Editing an antibody Fv against the DRBM domain of Ehrlichia chaffeensis ribonuclease 3

Target, the ribonuclease 3 DRBM domain: DAKTILQELVQGKRLPAPAYHTIDKSGPDHNPTFTVEVRIPSYQAIQATGHNKKLAEQKAASLMLNQIHN

Starting Fv: VH: QVQLQQSGPRLVRPSQTLSLTCAISGDSVSSSSSAWSWIRQSPSRGLEWLGRTYVQNGWWNDYAVSVKSRITVNPDTSRNQFTLQLNSVTPEDTALYYCARELSDGDPVSGAFDYWGQGTLVTVSS VL: QSALTQPASVSGSPGQSITISCTGTSSGGGGNYLVSWYQQHPDKAPKVLLYEVSKRPSGVSSRFSGSKSGNTASLTISGLQAEDQADYHCSSLQSGGIVVFGGGTKLTVL

Predicted structure:
Amino acid sequence: DAKTILQELVQGKRLPAPAYHTIDKSGPDHNPTFTVEVRIPSYQAIQATGHNKKLAEQKAASLMLNQIHN
Amino acid sequence: QVQLQQSGPRLVRPSQTLSLTCAISGDSVSSSSSAWSWIRQSPSRGLEWLGRTYVQNGWWNDYAVSVKSRITVNPDTSRNQFTLQLNSVTPEDTALYYCARELSDGDPVSGAFDYWGQGTLVTVSS
Amino acid sequence: QSALTQPASVSGSPGQSITISCTGTSSGGGGNYLVSWYQQHPDKAPKVLLYEVSKRPSGVSSRFSGSKSGNTASLTISGLQAEDQADYHCSSLQSGGIVVFGGGTKLTVL
């Protein structure tokens, strides 16, 4: 999955593993939206949303992979 | 029971480095469950978060934009403490300095501070 | 980048309920979700009352409650008591792990 791919990529670059932090939870209790931020040294932090923290993290990792590859 | 005990000088000359230490009992500075912050308070600026150190697959630091060019927060795992270094101080750095533990809820970076040191009033004056 | 706005002072009589607001200037990133409230008596360190808007740590009276509507978080103190006279601060966790505090509110119990 994207989190695993990102971790392996940064490990190959001799960077620390990515850090993930929840920075928002919004919307109704029965249908919340979580916002998560992923950070890697020297890269701009990226945020993503999802209906749970795990999905938001996977999306943030996928967006970070796109940043690194571009 | 977690306690934070601060130490360091109360008078610092302009252009020098302000250094403070926070000793931790009842928890570990290297715990992956918590982050460790410095916060200061002055009449003109109120409470101002300065920076933190924490462990998440390695050591991380985050610093407030206003001080990020001058600040270092370091853990000392052998003494179970963490320090503040603020370089090139001016009288505007006169404040009551606190160390604090970030309250954990599965993420060491929570933005909430449940244990605070006793405070150290630092005066920057010639 | 966000400033948090609190009223400079509020007052109430014993037994009443009062509310202190904390308004962010920006809705971007997690500012209003990870809001915390602190009580500070003179010459004492702040004491956390609430985190994540409304969660109360063990040992904090149920008279303290929190809520959020849009960009405004609120601390409500019910059954106001003389010892509630103190300064009250809000804080918010923002993007990049940055923490900002409001300017503080002085509560006077009349």
């Amino acid at each position: 999955d994207a989190k695993t791919i990102l971790q392996e990529l940064v490990q190959g670059k001799r960077l620390p593993a990515p850090a993930y932090h929840t920075i928002d939870k919004s919307g109704p209790d029965h249908n919340p939206t979580f916002t998560v931020e992923v950070r890697i040294p020297s890269y701009q932090a990226i945020q993503a949303t999802g209906h749970n923290k795990k999905l938001a993290e996977q999306k943030a990792a996928s967006l970070m992979l796109n940043q690194i590859h571009n | 029971q977690v306690q934070l005990q601060q130490s360091g000088p109360r008078l610092v000359r302009p252009s020098q480095t302000l250094s403070l230490t926070c000793a931790i009992s009842g928890d570990s500075v290297s715990s992956s469950s918590s982050a460790w912050s410095w916060i200061r308070q002055s009449p003109s600026r109120g409470l101002e978060w300065l920076g933190r150190t924490y462990v998440q697959n390695g050591w991380w630091n985050d610093y407030a934009v206003s001080v990020k060019s001058r600040i270092t927060v370091n853990p000392d795992t052998s003494r179970n403490q963490f320090t503040l270094q603020l370089n090139s101080v001016t009288p505007e750095d006169t404040a009551l300095y606190y160390c604090a533990r970030e309250l954990s809820d599965g993420d060491p970076v929570s933005g909430a501070f449940d244990y605070w040191g006793q405070g150290t009033l630092v005066t920057v004056s010639s | 980048q966000s400033a948090l706005t609190q009223p400079a002072s509020v007052s109430g009589s014993p037994g009443q309920s009062i509310t202190i607001s904390c308004t962010g200037t920006s809705s971007g990133g997690g500012g209003n979700y990870l809001v915390s409230w602190y009580q500070q008596h003179p010459d004492k360190a702040p004491k956390v009352l609430l985190y994540e808007v409304s969660k109360r740590p063990s040992g904090v009276s149920s008279r303290f409650s929190g809520s959020k509507s849009g960009n405004t978080a609120s601390l409500t103190i019910s059954g106001l008591q003389a010892e509630d006279q103190a300064d009250y601060h809000c804080s918010s966790l923002q993007s990049g792990g940055i923490v900002v505090f409001g300017g503080g509110t002085k509560l006077t119990v009349l």

The site consists of the target strand from Ala19 to Lys25, further strand residues including Glu37 and Arg39, and adjoining loops. VH gathers around target His21 and Arg39, while VL covers Ile23 to Lys25 and reaches Glu37. Binder residues carry a VH or VL label, and unlabelled residues belong to the target. Numbering is sequential along each chain and follows no antibody scheme.

Nothing here is measured in the lab: structures and outcomes alike are computed. Each variant is built on and compared with the incumbent, the best design so far, which is initially the starting Fv.

Variant 1. The edit is threonine in place of VH Ser33, a CDR-H1 residue with no consistent target contact. Predicted affinity stays about level with the incumbent, which is retained. Threonine makes no lasting contact either, so its extra methyl group probably has nothing to engage.

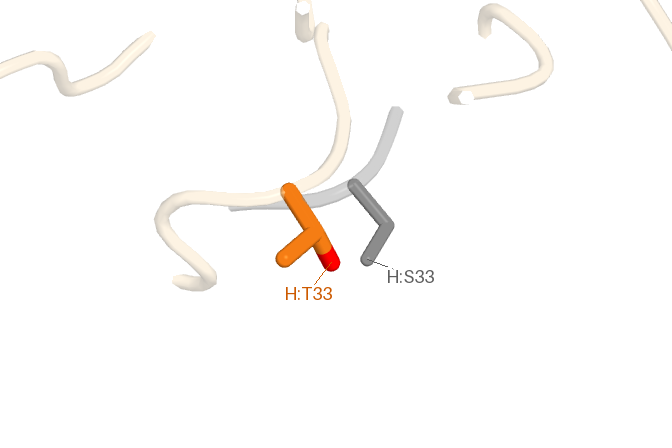
Threonine (orange) in place of VH Ser33 (gray), with no target residue, blue in these close-ups, near enough to draw. The close-ups each come from a single predicted structure, whose polar contacts are dashed; the text follows the consensus of the predictions, so the two can differ.

Variant 2. Leucine goes in place of VL Gly30 in CDR-L1, and glycine in place of VL Leu93 in CDR-L3. The old residues only graze Ile23 and Thr22, respectively. The pair yields a binder expected to grip less firmly, and is dropped. No reliable pose emerges. Removing a leucine or restricting a glycine position could disturb the loops, but neither edit is isolated.

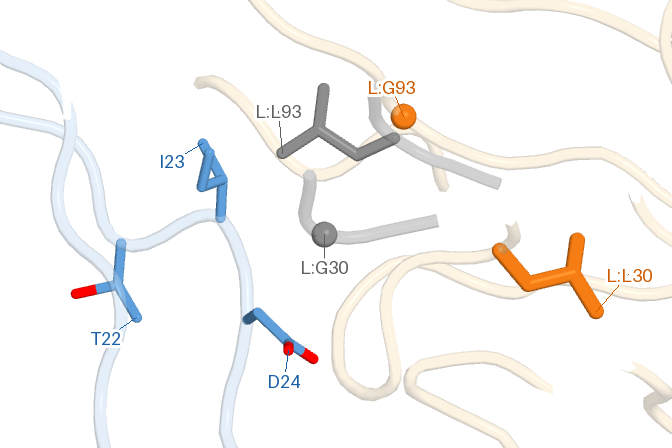
Glycine in place of VL Leu93 and leucine in place of VL Gly30, with target Thr22, Ile23 and Asp24.

Variant 3. CDR-L3 takes asparagine in place of VL Gly96 and lysine in place of VL Gly97. The first glycine hydrogen-bonds through its backbone to Glu37 and Arg39, and the second brushes both. The prediction places this variant far below the incumbent, and both glycines stay. Its placement is uncertain, though the new side chains may crowd the loop, and Arg39 could repel the lysine.

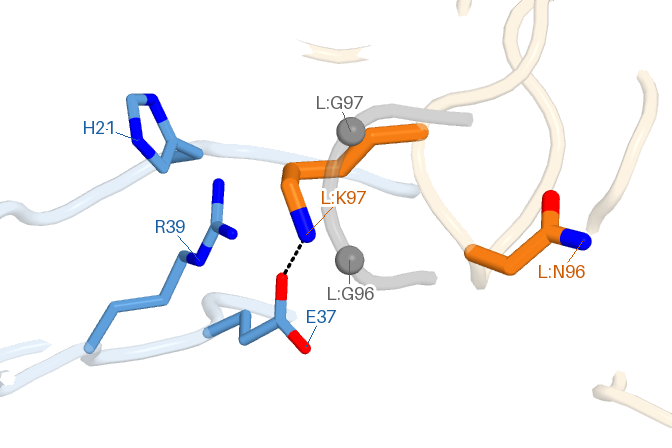
Lysine in place of VL Gly97 and asparagine in place of VL Gly96, with target His21, Glu37 and Arg39.

Variant 4. The edits are glutamate in place of VH Val109, which rests against His21 from CDR-H3, and tryptophan in place of VL Tyr33, which lies on Asp24 and Lys25 from CDR-L1. Modelled binding is much weaker, and neither edit is kept. There is no dependable structure to inspect. Burying a charge where valine sat could be costly, as could fitting in the larger ring.

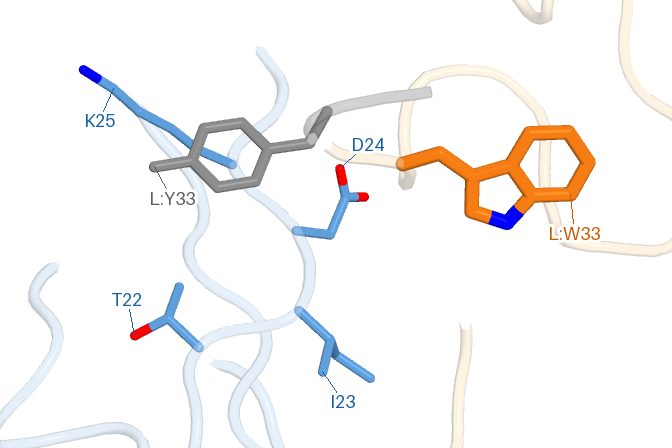
Tryptophan in place of VL Tyr33, laid onto the incumbent's pose, with target Thr22 to Lys25.

Variant 5. Valine goes in place of VL Leu34, a CDR-L1 residue touching Ile23, and glutamine in place of VL Gly96, whose backbone bonds to Glu37 and Arg39. The predicted outcome is a wash, so the incumbent stands. Valine contacts Ile23 and Asp24 and forms a backbone hydrogen bond with Ile23, while VL Lys68 gains a salt bridge to Asp24. Glutamine keeps only the Glu37 bond, VL Tyr33 leaves Lys25, and VL Ser95 loses its bond to Gln47. These changes plausibly cancel.

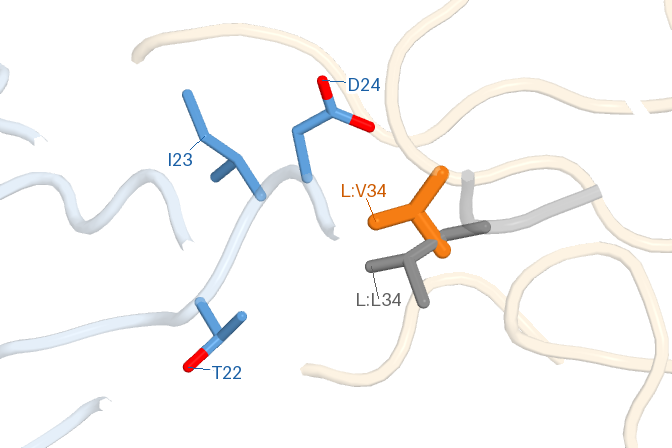
Valine in place of VL Leu34, with target Thr22, Ile23 and Asp24.

Variant 6. The edit is leucine in place of VH Asp107 in CDR-H3. The aspartate sits against His21 and hydrogen-bonds both to it and to the Thr22 backbone. The computed effect on binding is strongly negative, and aspartate stays. The variant finds no convincing pose, probably because leucine, though similar in shape, cannot make side-chain hydrogen bonds.

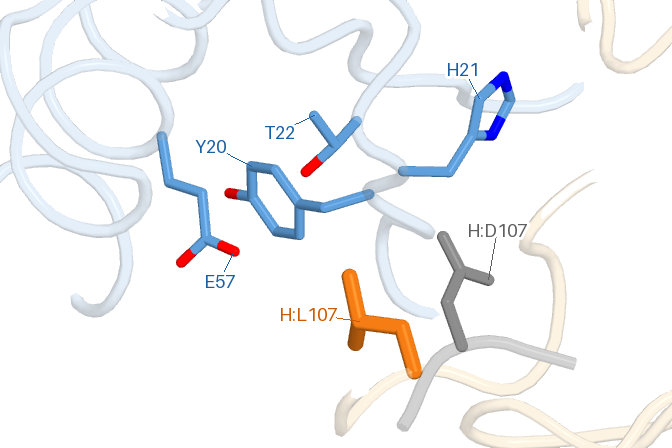
Leucine in place of VH Asp107, with target Tyr20, His21, Thr22 and Glu57.

Variant 7. Asparagine goes in place of VH Val109, which leans on His21, and histidine in place of VL Gly29, a CDR-L1 residue without regular target contact. Predicted affinity sinks below the incumbent, and the pair is discarded. The pose is unresolved. A second polar replacement for the valine hints that His21 prefers a nonpolar neighbour here, but both come with another edit.

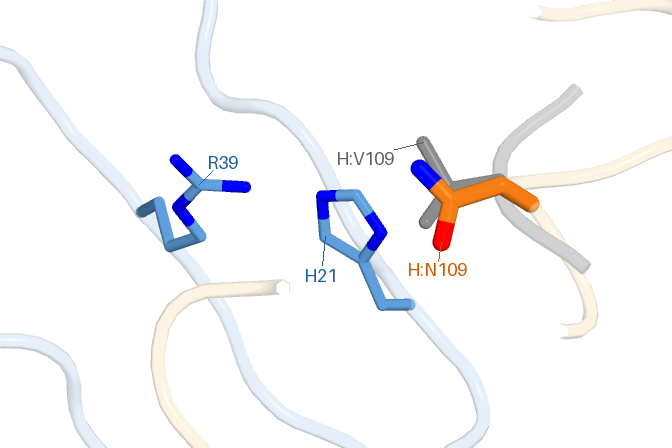
Asparagine in place of VH Val109, with target His21 and Arg39.

Variant 8. Isoleucine goes in place of VH Tyr54 in CDR-H2, and glutamate in place of VL Tyr33. The first tyrosine hydrogen-bonds to His21 and Arg39, and the second lies on Asp24 and Lys25. The resulting binder is expected to grip about as firmly, and the incumbent remains. The pose shifts: isoleucine loses touch with the target, glutamate sits by the like-charged Asp24, and VH Asp107 leaves His21 and nears the acidic Glu57. VL Leu34 adds contact with Thr22 and Asp24, but the contacts do not readily explain a level result.

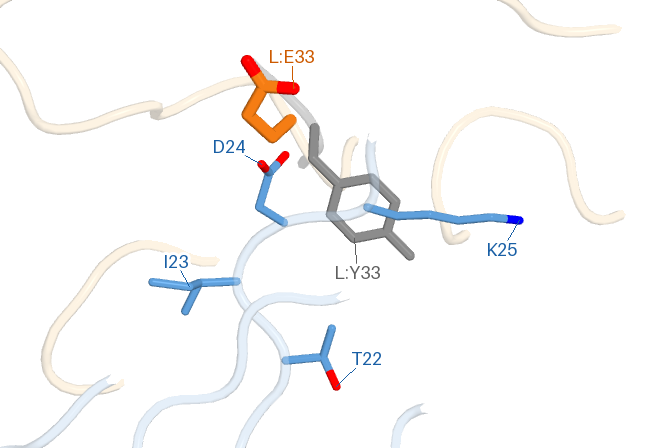
Glutamate in place of VL Tyr33, with target Thr22 to Lys25.

Variant 9. The edits are isoleucine in place of VH Leu103, a CDR-H3 residue with no stable contact, and phenylalanine in place of VL Leu34, which touches Ile23. The prediction puts this variant far above the incumbent, which it replaces. Phenylalanine spreads along Thr22 to Lys25, its backbone hydrogen-bonding to that of Ile23. VL Lys68 forms a salt bridge with Asp24, and VL Tyr33 trades Lys25 for Ile23. The broad ring covering the strand is the likelier cause, since isoleucine stays off the target, although this variant cannot separate the edits.

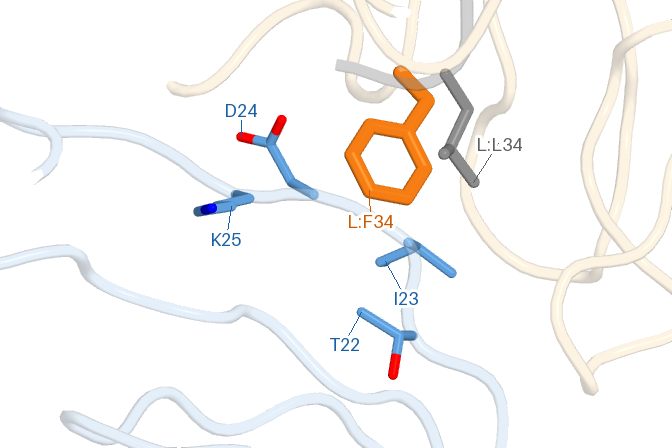
Phenylalanine in place of VL Leu34, with target Thr22 to Lys25.

Variant 10. Valine goes in place of VL Phe34, the ring spanning Thr22 to Lys25. Predicted binding is much weaker, so phenylalanine is retained. No trustworthy pose results, but this single edit shows that the side chain matters. Valine, tolerated in variant 5 where it replaces leucine, is probably too small to cover what the ring covers.

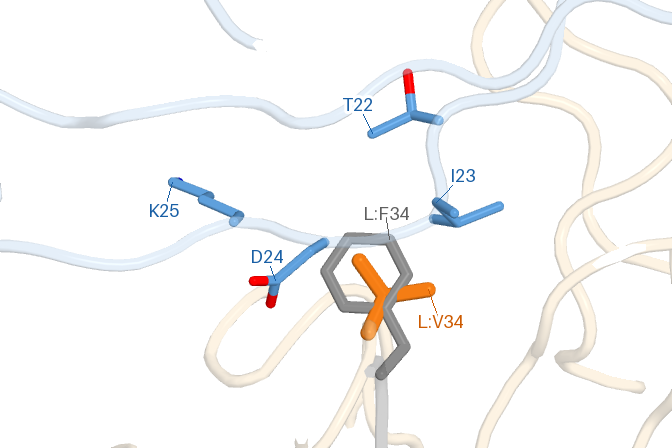
Valine in place of VL Phe34, with target Thr22 to Lys25.

Variant 11. CDR-L3 takes isoleucine in place of VL Ser95, which hydrogen-bonds to Glu37 and Gln47, and arginine in place of VL Gly97, which just reaches Glu37. The modelled outcome is a large loss, and neither edit carries forward. The complex is poorly defined. Losing the hydroxyl, adding a bulky positive group near Arg39, or both may be responsible.

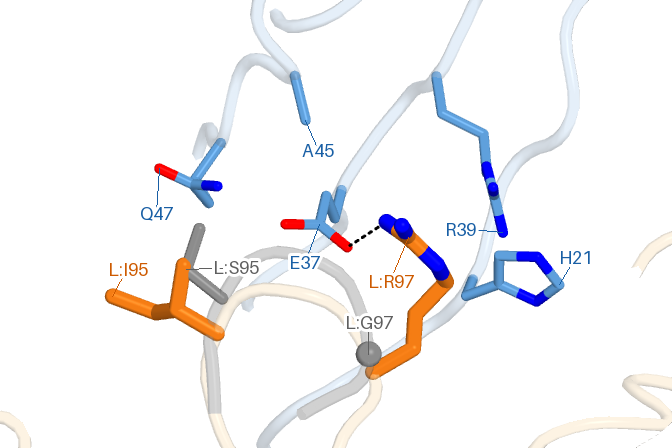
Arginine in place of VL Gly97 and isoleucine in place of VL Ser95, with target Glu37, Arg39 and Gln47.

Variant 12. The edit is alanine in place of VL Gly96, whose backbone bonds to Glu37 and Arg39. The computed effect on binding is positive, and the variant becomes the incumbent. Alanine keeps the Glu37 bond and loses the one to Arg39, so contacts do not explain the gain. Its methyl group may steady the loop while taking up little room.

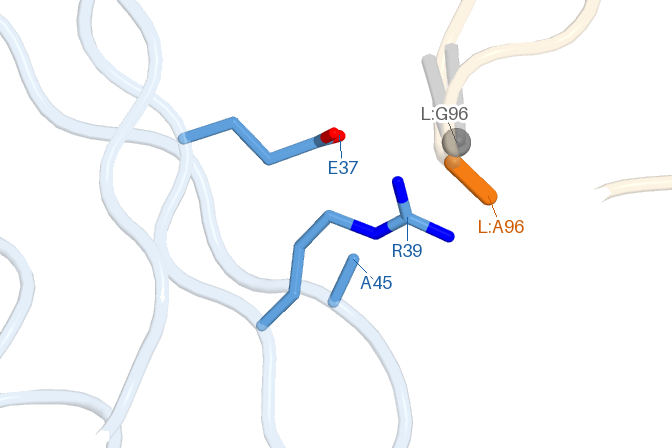
Alanine in place of VL Gly96, with target Glu37, Arg39 and Ala45.

Variant 13. Glutamine goes in place of VL Gly97, which lightly touches Glu37 and Arg39. Predicted affinity falls far below the incumbent, and glycine stays. Yet glutamine rests on His21 and hydrogen-bonds to Glu37 and Arg39, so its contacts give a misleading impression. The loop may need glycine's compactness or backbone freedom, which would also fit variants 3 and 11.

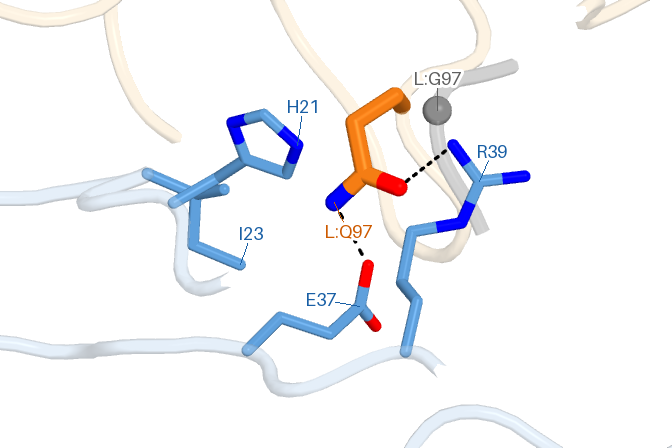
Glutamine in place of VL Gly97, with target His21, Ile23, Glu37 and Arg39.

Variant 14. Asparagine goes in place of VL Tyr33, now against Ile23 and Asp24, and threonine in place of VL Ala96, whose backbone bonds to Glu37. This yields a binder expected to grip far less firmly, and it is set aside. With no credible pose, lost aromatic packing and crowding by the branched threonine both remain possible causes.

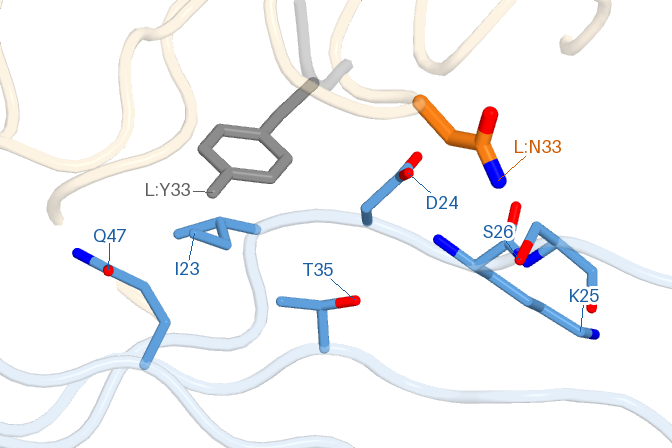
Asparagine in place of VL Tyr33, laid onto the incumbent's pose, with target Ile23, Asp24, Lys25 and Thr35.

Variant 15. The edit is threonine in place of VH Asp107, the hydrogen-bond partner of His21 and the Thr22 backbone. The prediction places it far below the incumbent, which keeps its aspartate. Threonine only skims Tyr20 and His21. Taken with variant 6, this suggests that neither similar size nor polarity is enough, and that the carboxylate's reach and geometry matter.

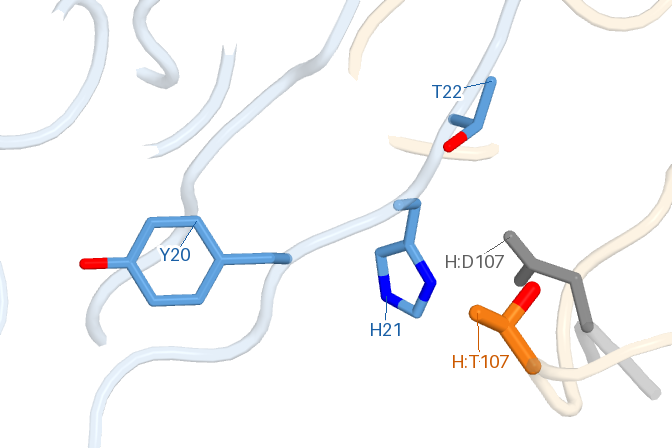
Threonine in place of VH Asp107, with target Tyr20, His21 and Thr22.

Variant 16. Glycine goes in place of VH Ser104, a CDR-H3 residue with no persistent target contact. Modelled binding is about the same, and the edit is not adopted. Glycine does not engage the target either, so the serine side chain appears dispensable.

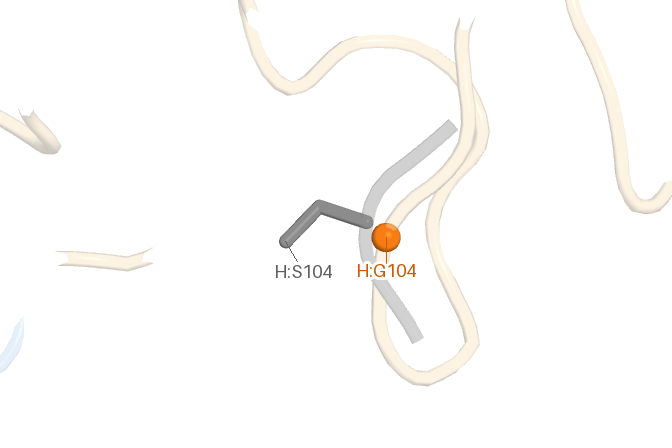
Glycine in place of VH Ser104, with no target residue near enough to draw.

Variant 17. Leucine returns in place of VL Phe34, which covers Thr22 to Lys25, and glycine in place of VL Ala96, which bonds to Glu37. The predicted outcome is a large loss, and the incumbent holds. Leucine touches only Ile23, without the backbone bond, and the VL Lys68 salt bridge disappears, although glycine regains its Arg39 bond. VH Trp60 also loses Ile40, and VL Leu93 loses Ile23. Since VH Ile103 is still present, it appears unable to sustain the earlier gains alone.

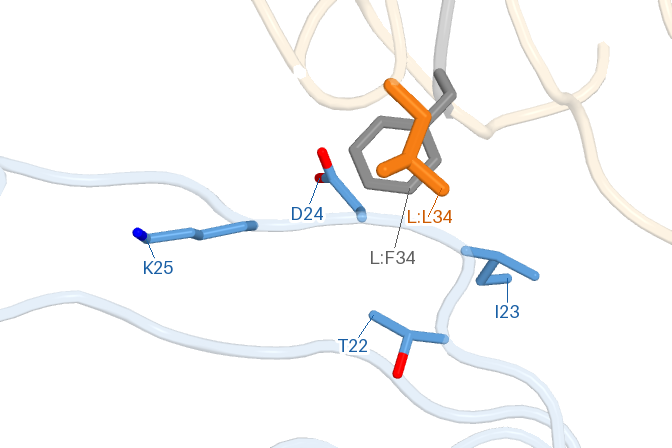
Leucine in place of VL Phe34, with target Thr22 to Lys25.

Variant 18. CDR-H3 takes glycine in place of VH Ser104 and aspartate in place of VH Ser110. Neither serine is in regular contact with the target. The computed effect on binding is positive, and both edits enter the incumbent. Neither new residue engages the target, so direct contacts offer no explanation. Glycine alone is neutral in variant 16, which points to the aspartate or the combination, perhaps acting through loop shape.

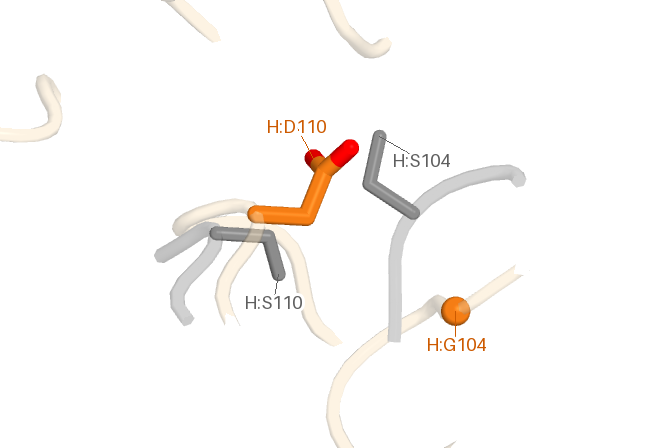
Glycine in place of VH Ser104 and aspartate in place of VH Ser110, with no target residue near enough to draw.

Variant 18 is the best design overall, with a confidently modelled interface and predicted binding far better than at the start. It carries VH Ile103, VH Gly104, VH Asp110, VL Phe34 and VL Ala96.

Final Fv: VH: QVQLQQSGPRLVRPSQTLSLTCAISGDSVSSSSSAWSWIRQSPSRGLEWLGRTYVQNGWWNDYAVSVKSRITVNPDTSRNQFTLQLNSVTPEDTALYYCAREIGDGDPVDGAFDYWGQGTLVTVSS VL: QSALTQPASVSGSPGQSITISCTGTSSGGGGNYFVSWYQQHPDKAPKVLLYEVSKRPSGVSSRFSGSKSGNTASLTISGLQAEDQADYHCSSLQSAGIVVFGGGTKLTVL

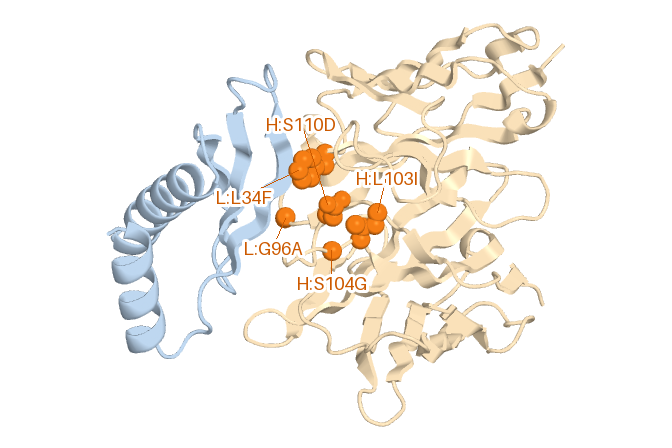
The final complex, with the target pale blue, the binder pale orange and side chains that differ from the start as orange spheres.

The predictions favor a binder that holds the target's His21 to Lys25 stretch with both hydrogen bonds and broad packing. The clearest preferences are the carboxylate of VH Asp107, for His21 and the Thr22 backbone, and the aromatic ring of VL Phe34, supported by the salt bridge from VL Lys68 to Asp24. Beside Glu37 and Arg39, they favor the compact pair VL Ala96 and VL Gly97. Behind the contact surface, they favor VH Asp110 together with VH Gly104.

VH Trp60 lies across Ala19 and Arg39 to Pro41, and VH Asp62 pairs with Arg39, though neither is tested by an edit. Nonpolar VH Val109 and small, polar VL Ser95 look worth keeping, on the evidence of paired edits only. VH Tyr54 and VL Tyr33 contact the target but can be replaced together, in a shifted pose, at little predicted cost. The changes to avoid are shrinking VL Phe34 to an aliphatic residue, removing the carboxylate of VH Asp107, and putting a long side chain in place of VL Gly97, even one that adds hydrogen bonds.